The starting design was a nanobody modelled against a DUF6273 domain-containing protein from Eubacteriales.

Target: MKKEITTTTAPAIEAGAKFTFGGIDWIALEVAPDYVLSLAADVIEQRAFDTKEKNDFASSSLRAYLNGEFLKRLVKAGAPEAAFIPLNIDLTSDDGLKDYGTDTAKIGLISCEQYRRFRSIIPNASDWWWTCTPYSTERNGYARIVRYVSTDGTLLSNYAYHGSSGVRPLCCLKSEILVSAYDEEAKKRSDALDMMKHLAAAFDVKPEEVFSEGRE

Starting nanobody: EVQLVESGGGLVQPGGSLRLSCAASGFSILDFDVAWFRQAPGKEREGVSGIDPYKGDAYYADSVKGRFTISSDNAKNTVYLQMNSLRPEDTAVYYCARMLDFLPNRLSEAGYGYWGKGTLVTVSS

Predicted complex (target, then binder):
Amino acid sequence: MKKEITTTTAPAIEAGAKFTFGGIDWIALEVAPDYVLSLAADVIEQRAFDTKEKNDFASSSLRAYLNGEFLKRLVKAGAPEAAFIPLNIDLTSDDGLKDYGTDTAKIGLISCEQYRRFRSIIPNASDWWWTCTPYSTERNGYARIVRYVSTDGTLLSNYAYHGSSGVRPLCCLKSEILVSAYDEEAKKRSDALDMMKHLAAAFDVKPEEVFSEGRE
Amino acid sequence: EVQLVESGGGLVQPGGSLRLSCAASGFSILDFDVAWFRQAPGKEREGVSGIDPYKGDAYYADSVKGRFTISSDNAKNTVYLQMNSLRPEDTAVYYCARMLDFLPNRLSEAGYGYWGKGTLVTVSS
């Protein structure tokens, strides 16, 4: 049997497509030849935005978790760390203040601006979830309020310390590594089928006897 | 699903007391403010009192300060409104609601969603 590591394109990942990587389902928000900006397809867990109650993502406990324990979990599940292009995370507050500037991290959260831009392809989630956008900053006395998305897709605000808000990670993936991971899985599947056929032939067992009906 | 169920309303004489309960389900009261609103006949619904049970932070409309006390029992996921020194102008249907969106006026109805059906409080001789 010829192994099918083909010269055809990887599965066509287009904007809005769902795919699995690192044990997580993602929605492709923006697809370019060299990258795929990806949002978790649904809420993956609940966490406070910040256990020190601040709405600055760059210093938040959520950022630390996403780029520590969570990133390691993705790596253990088959997403090499090299796949993650650092995001440039705009922390401009919803009222336009740039006091928090920008952050650079491999795993982030979507901003309200990005949510509005990609709204038509982002499915509503099973729970409400954090954006990275502050309501305002300490300058106006609102350093504890974060914009979030409700289950019906409405942008709203809540206190950063509430621990039941959903987490919906954002990452930017190198297209070449994503394609290579897919091709490697396809090759493993093809090799496994070939081995099963080889063993079936060696013991005079028909392939259909190994594979049940409806397996196809 | 989010639900809030009020109880404890009734008829009371001026100067009397009542305690209202708001039993919440489908969310933790540790994650959202819960507030009481009231609507007297022919009037707009107005904020009465609210609480952030996580911080223990209670706030009140000026008309009820010193007479009403809001509290929570986090184990029962329930918020209470103790109403003392009741007056005829306190007569209204009392609703509890969960915060949906933060607003600087924390007793603005526009910041709340998920309303209970209400409980009637009548203060009359």

Numbering is sequential along each chain, with no antibody scheme applied. All structures and all shifts in binding were computed, and none was checked by experiment.

The binder's CDR1 lay against target residues W128, N158 and H162 to S164, while CDR2 met target E53 and Y161. In CDR3, F102 sat among target Y135, Y142, I145 and Y159 and paired its backbone with the strand at S157. Changes always refer to the binder, and the starting design was the first baseline.

## Design 1: D31E/Y54I

D31 hydrogen-bonded to target N158, H162, G163 and S164, and Y54 rested on target Y161. Predicted affinity fell. The complex could not be modelled reliably, so neither change could be singled out.

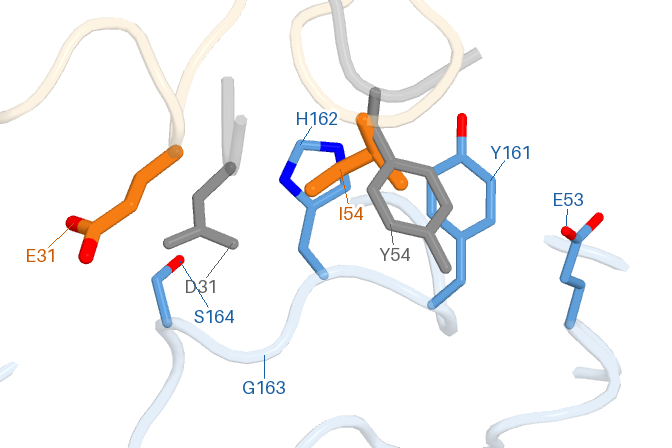
D31E/Y54I near target E53, Y161 and H162 to S164, with old side chains gray, new ones orange and target residues blue. Here and below, any dashes link polar atoms that lie close in one sampled model; the discussion ignores those that don't recur across predictions.

## Design 2: D31S/F32S

This pair replaced D31 and its neighbour F32, which lay against target W128 and N158. Computed binding went down, and no dependable pose emerged. Two small serines may have left too little to hold CDR1 in place.

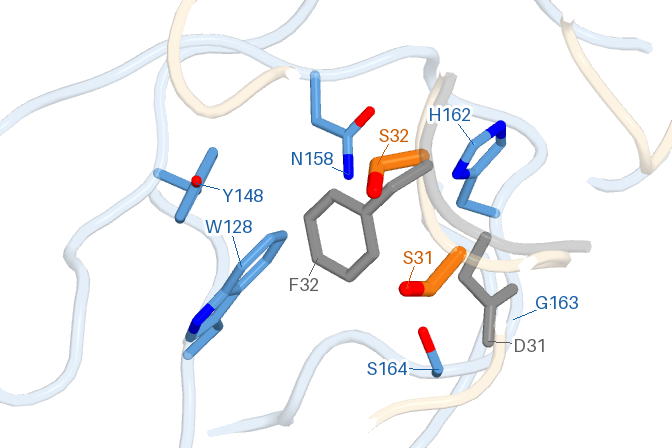
D31S/F32S with target W128, N158, H162 and S164.

## Design 3: L30F/Y54I

The backbone of L30 hydrogen-bonded to target H162, and Y54 contacted target Y161. The predicted effect was negative. I54 still reached Y161, but F30 only grazed H162, suggesting that the bulkier ring shifted the backbone away from its partner.

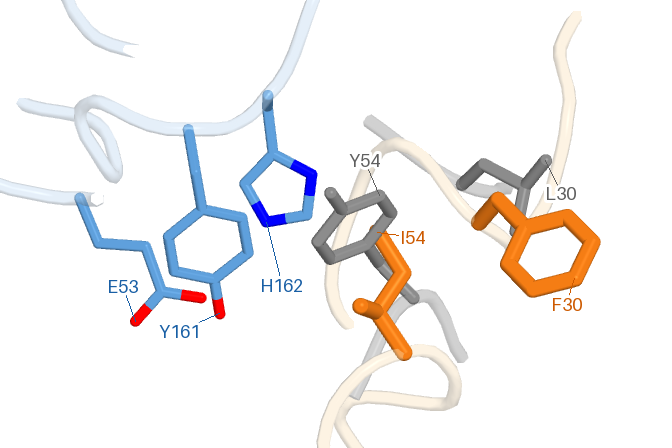
L30F/Y54I with target E53, Y161 and H162.

## Design 4: D52Y/K55R

D52 and K55 both touched target Y161, D52 with a hydrogen bond, and K55 formed a salt bridge with target E53. Predicted affinity rose, making this the baseline. Y52 hydrogen-bonded to E53 and packed against it and target Y159. R55 kept the salt bridge and lay against target R144 despite their shared charge. Replacing an acid near E53 with a large hydrogen-bond donor probably helped, though the two changes were not separated.

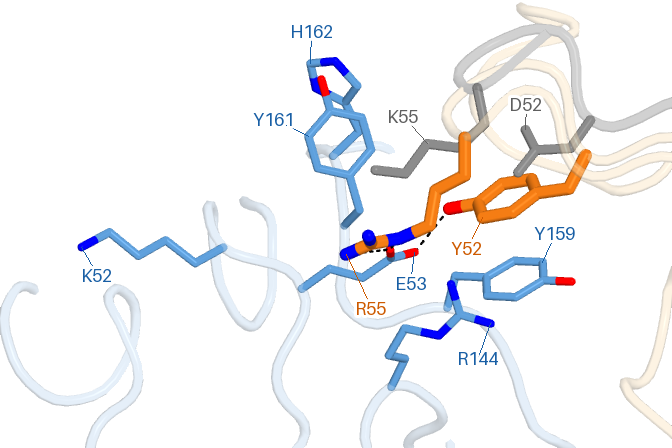
D52Y/K55R with target E53, R144, Y159 and Y161.

## Design 5: Y52D/R55E

Y52 and R55 both engaged target E53, and touched target Y159 and R144 respectively. Computed binding went down. D52 made a salt bridge with R144 but sat close to the like-charged E53, E55 had no lasting contact, and the binder's R106 now lay near R144. Two acids apparently suited E53 poorly.

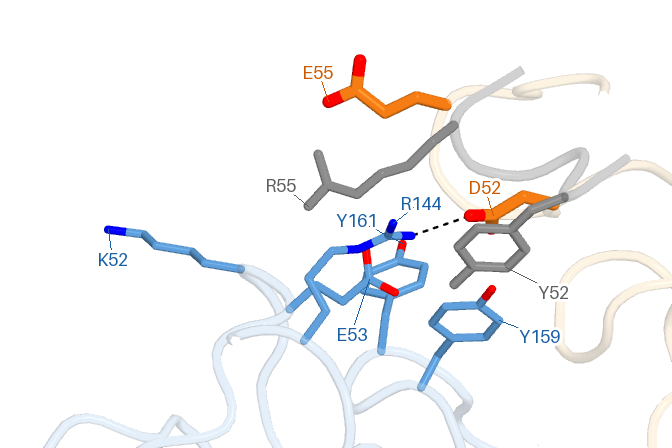
Y52D/R55E with target E53, R144 and Y159.

## Design 6: D31E/R55P

In this baseline D31 only brushed target N158, Y159, H162 and S164, while R55 paired with target E53. Predicted affinity fell sharply, with no trustworthy pose. Proline cannot form that salt bridge and constrains the backbone, which could account for the drop.

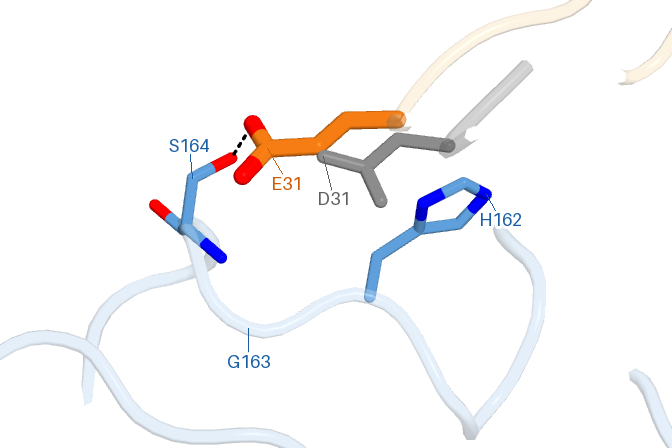
D31E with target H162, G163 and S164.

## Design 7: D33V/D101E

D33 hydrogen-bonded to and packed against target Y159. D101 lay on target L156 and bonded to the backbone of S157. The predicted effect was strongly negative, and the binder's placement was uncertain. Valine's side chain cannot hydrogen-bond and glutamate may have overreached, but either could have been responsible.

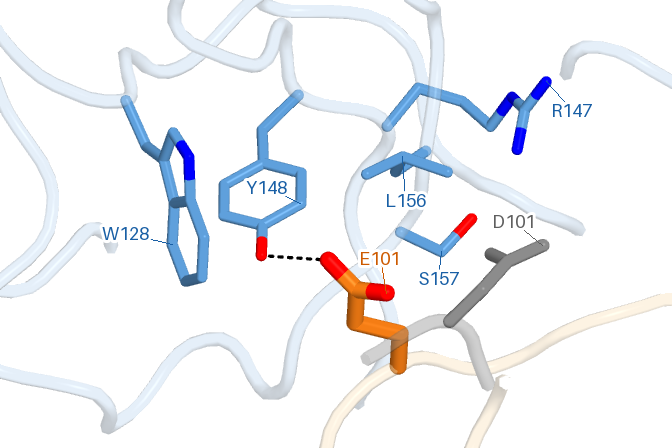
D101E with target R147, L156 and S157.

## Design 8: Y54N/R106E

Y54 rested against target E53 and Y161, and R106 hydrogen-bonded to target Y159. Computed binding went down a long way. N54 left E53 but kept Y161, and E106 still bonded to Y159. These contacts did not explain so large a loss.

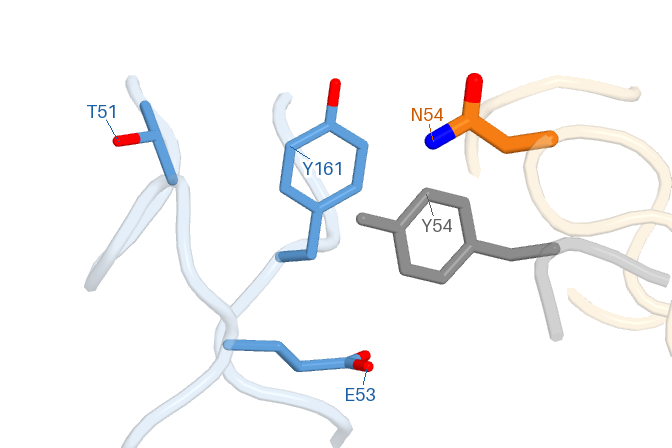
Y54N with target T51, E53 and Y161.

## Design 9: Y52F/D101S

Y52 hydrogen-bonded to target E53 and packed on Y159, while D101 contacted target L156 and S157. Predicted affinity fell. S101 preserved both contacts, whereas F52 kept only Y159, and the binder's R55 came off target R144. The missing tyrosine hydroxyl was the likelier cause.

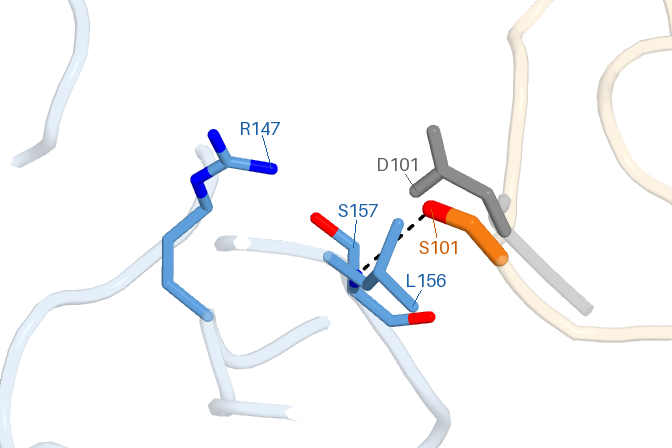
D101S with target R147, L156 and S157.

## Design 10: Y52D/S108A

Y52 spanned target E53 and Y159, whereas S108 had no consistent partner. The predicted effect was negative. A108 also stayed clear of the target, and D52 bonded to target Y161 instead. The binder's Y54 lost E53, although CDR1 gained contacts with target H162 and S164. Losing the tyrosine at 52 probably outweighed those gains.

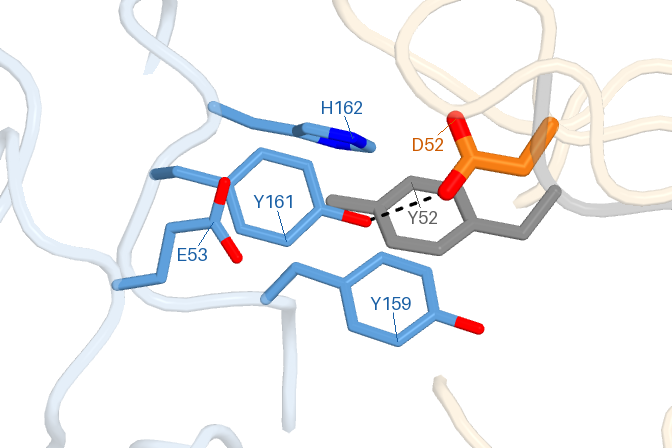
Y52D with target E53, Y159 and Y161.

## Design 11: D31E/L100D

D31 skimmed the target around H162 and S164, and L100 lay against target W128. Computed binding went up, and both changes joined the baseline. E31 packed against target Y161 and H162 and hydrogen-bonded to S164 and the G163 backbone. D100 kept W128 and added a backbone hydrogen bond to target Y148, while the binder's M99 lost target Y159. Glutamate's extra reach may have helped. D31E had also appeared in two weaker designs, so its accompanying changes seemed to matter.

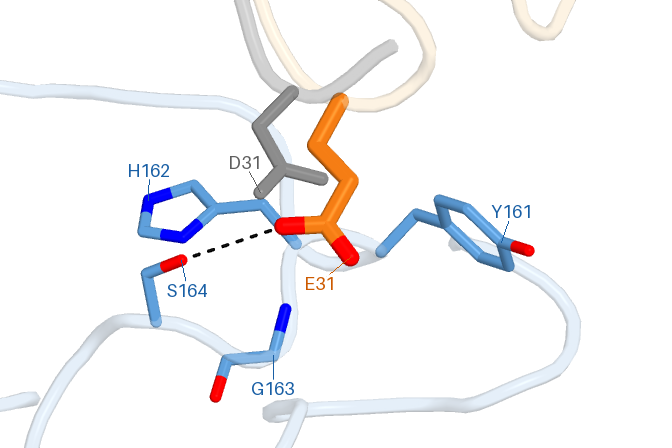
D31E with target Y161, H162, G163 and S164.

## Design 12: Y52F/R55W

Y52 held target E53 by a hydrogen bond and R55 held it by a salt bridge. Predicted affinity fell. F52 packed on target Y159 and Y161, and W55 on R144 and Y159, with a hydrogen bond to E53. The binder's E31 lost Y161, and its R106 lost the bond to Y159. Extra aromatic surface seemingly could not replace the hydroxyl and the positive charge.

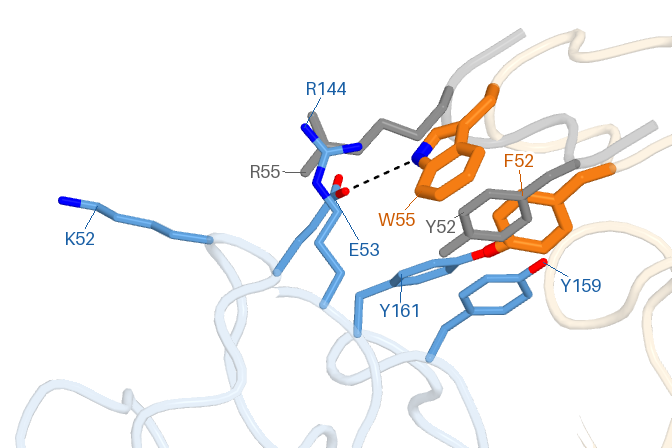
Y52F/R55W with target E53, R144, Y159 and Y161.

## Design 13: F32V/Y54H

F32 now leaned on target H162, and Y54 on target E53 and Y161. The predicted effect was positive, and this became the baseline. V32 made only glancing contacts, and H54 kept just Y161. Elsewhere in the binder, E31 gained a hydrogen bond to H162 but left Y161, M99 regained target Y159, and F102 lost target Y135. The smaller side chains may have let the loops settle, though the contacts gave no clear explanation.

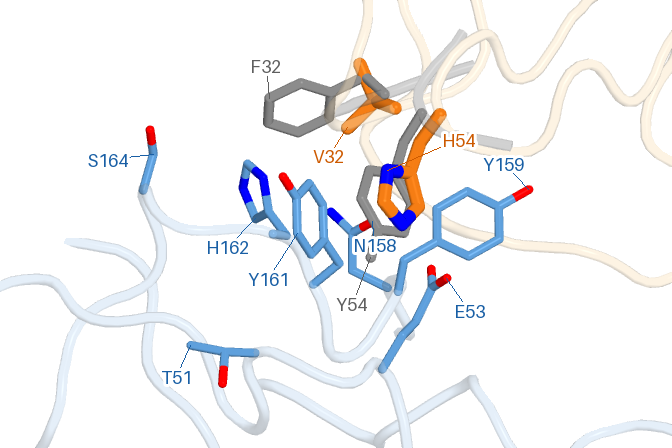
F32V/Y54H with target E53, N158, Y159, Y161 and H162.

## Design 14: E31D/Y52D

E31 hydrogen-bonded to target H162 and S164, and Y52 engaged target E53 and Y159. Computed binding went down steeply. D31 kept only S164, and D52 hardly reached Y159. The binder's H54 picked up a hydrogen bond to E53, but its R106 lost the one to Y159. Both replacements were probably too short to maintain the earlier contacts.

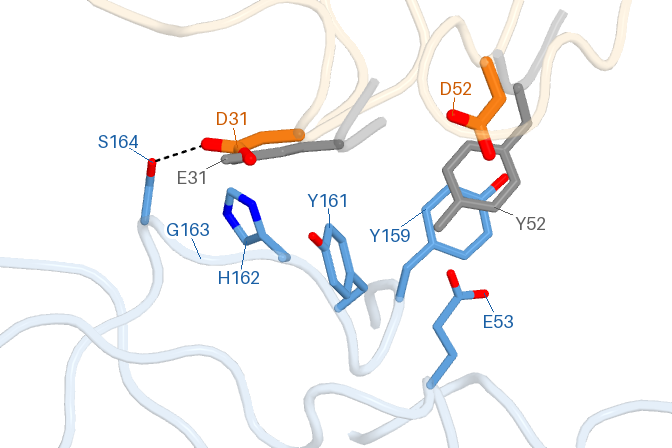
E31D/Y52D with target E53, Y159, H162 and S164.

## What the predictions favored

Design 13 was the best overall, carrying D31E/F32V/D52Y/Y54H/K55R/L100D. Its predicted affinity was far above that of the start, and its interface was modelled with confidence.

Final nanobody: EVQLVESGGGLVQPGGSLRLSCAASGFSILEVDVAWFRQAPGKEREGVSGIYPHRGDAYYADSVKGRFTISSDNAKNTVYLQMNSLRPEDTAVYYCARMDDFLPNRLSEAGYGYWGKGTLVTVSS

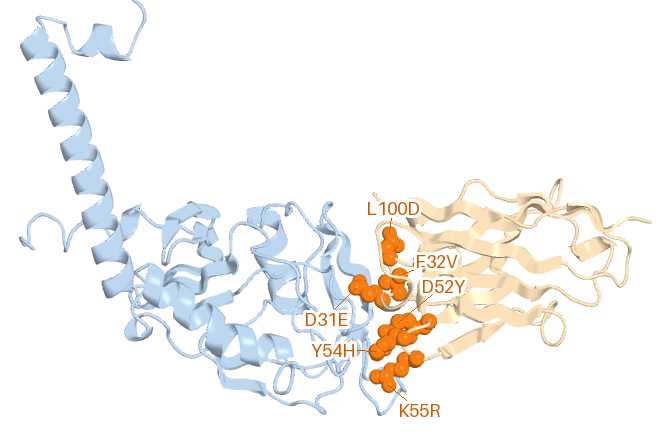
The final complex, with the target pale blue, the binder pale orange and side chains that differ from the start as orange spheres.

The predictions favored tyrosine at binder position 52, with a ring for target Y159 and a hydroxyl for target E53, together with arginine at 55 to pair with E53. In the final setting they favored glutamate at 31, long enough to bond to both target H162 and S164. Valine at 32, histidine at 54 against target Y161, and aspartate at 100 against target W128 were all accommodated. Every change came in a pair, so individual contributions remained inferences.

The rest of the interface relied on retained binder residues. F102, which was never varied, supplied an aromatic ring among target Y142, I145 and Y159. D101 bonded to the target's S157 backbone, and D33 and R106 to Y159.

The predictions argued against aspartate or phenylalanine at 52 and against giving up the positive charge at 55. The pairs D33V/D101E and Y54N/R106E also carried large computed penalties.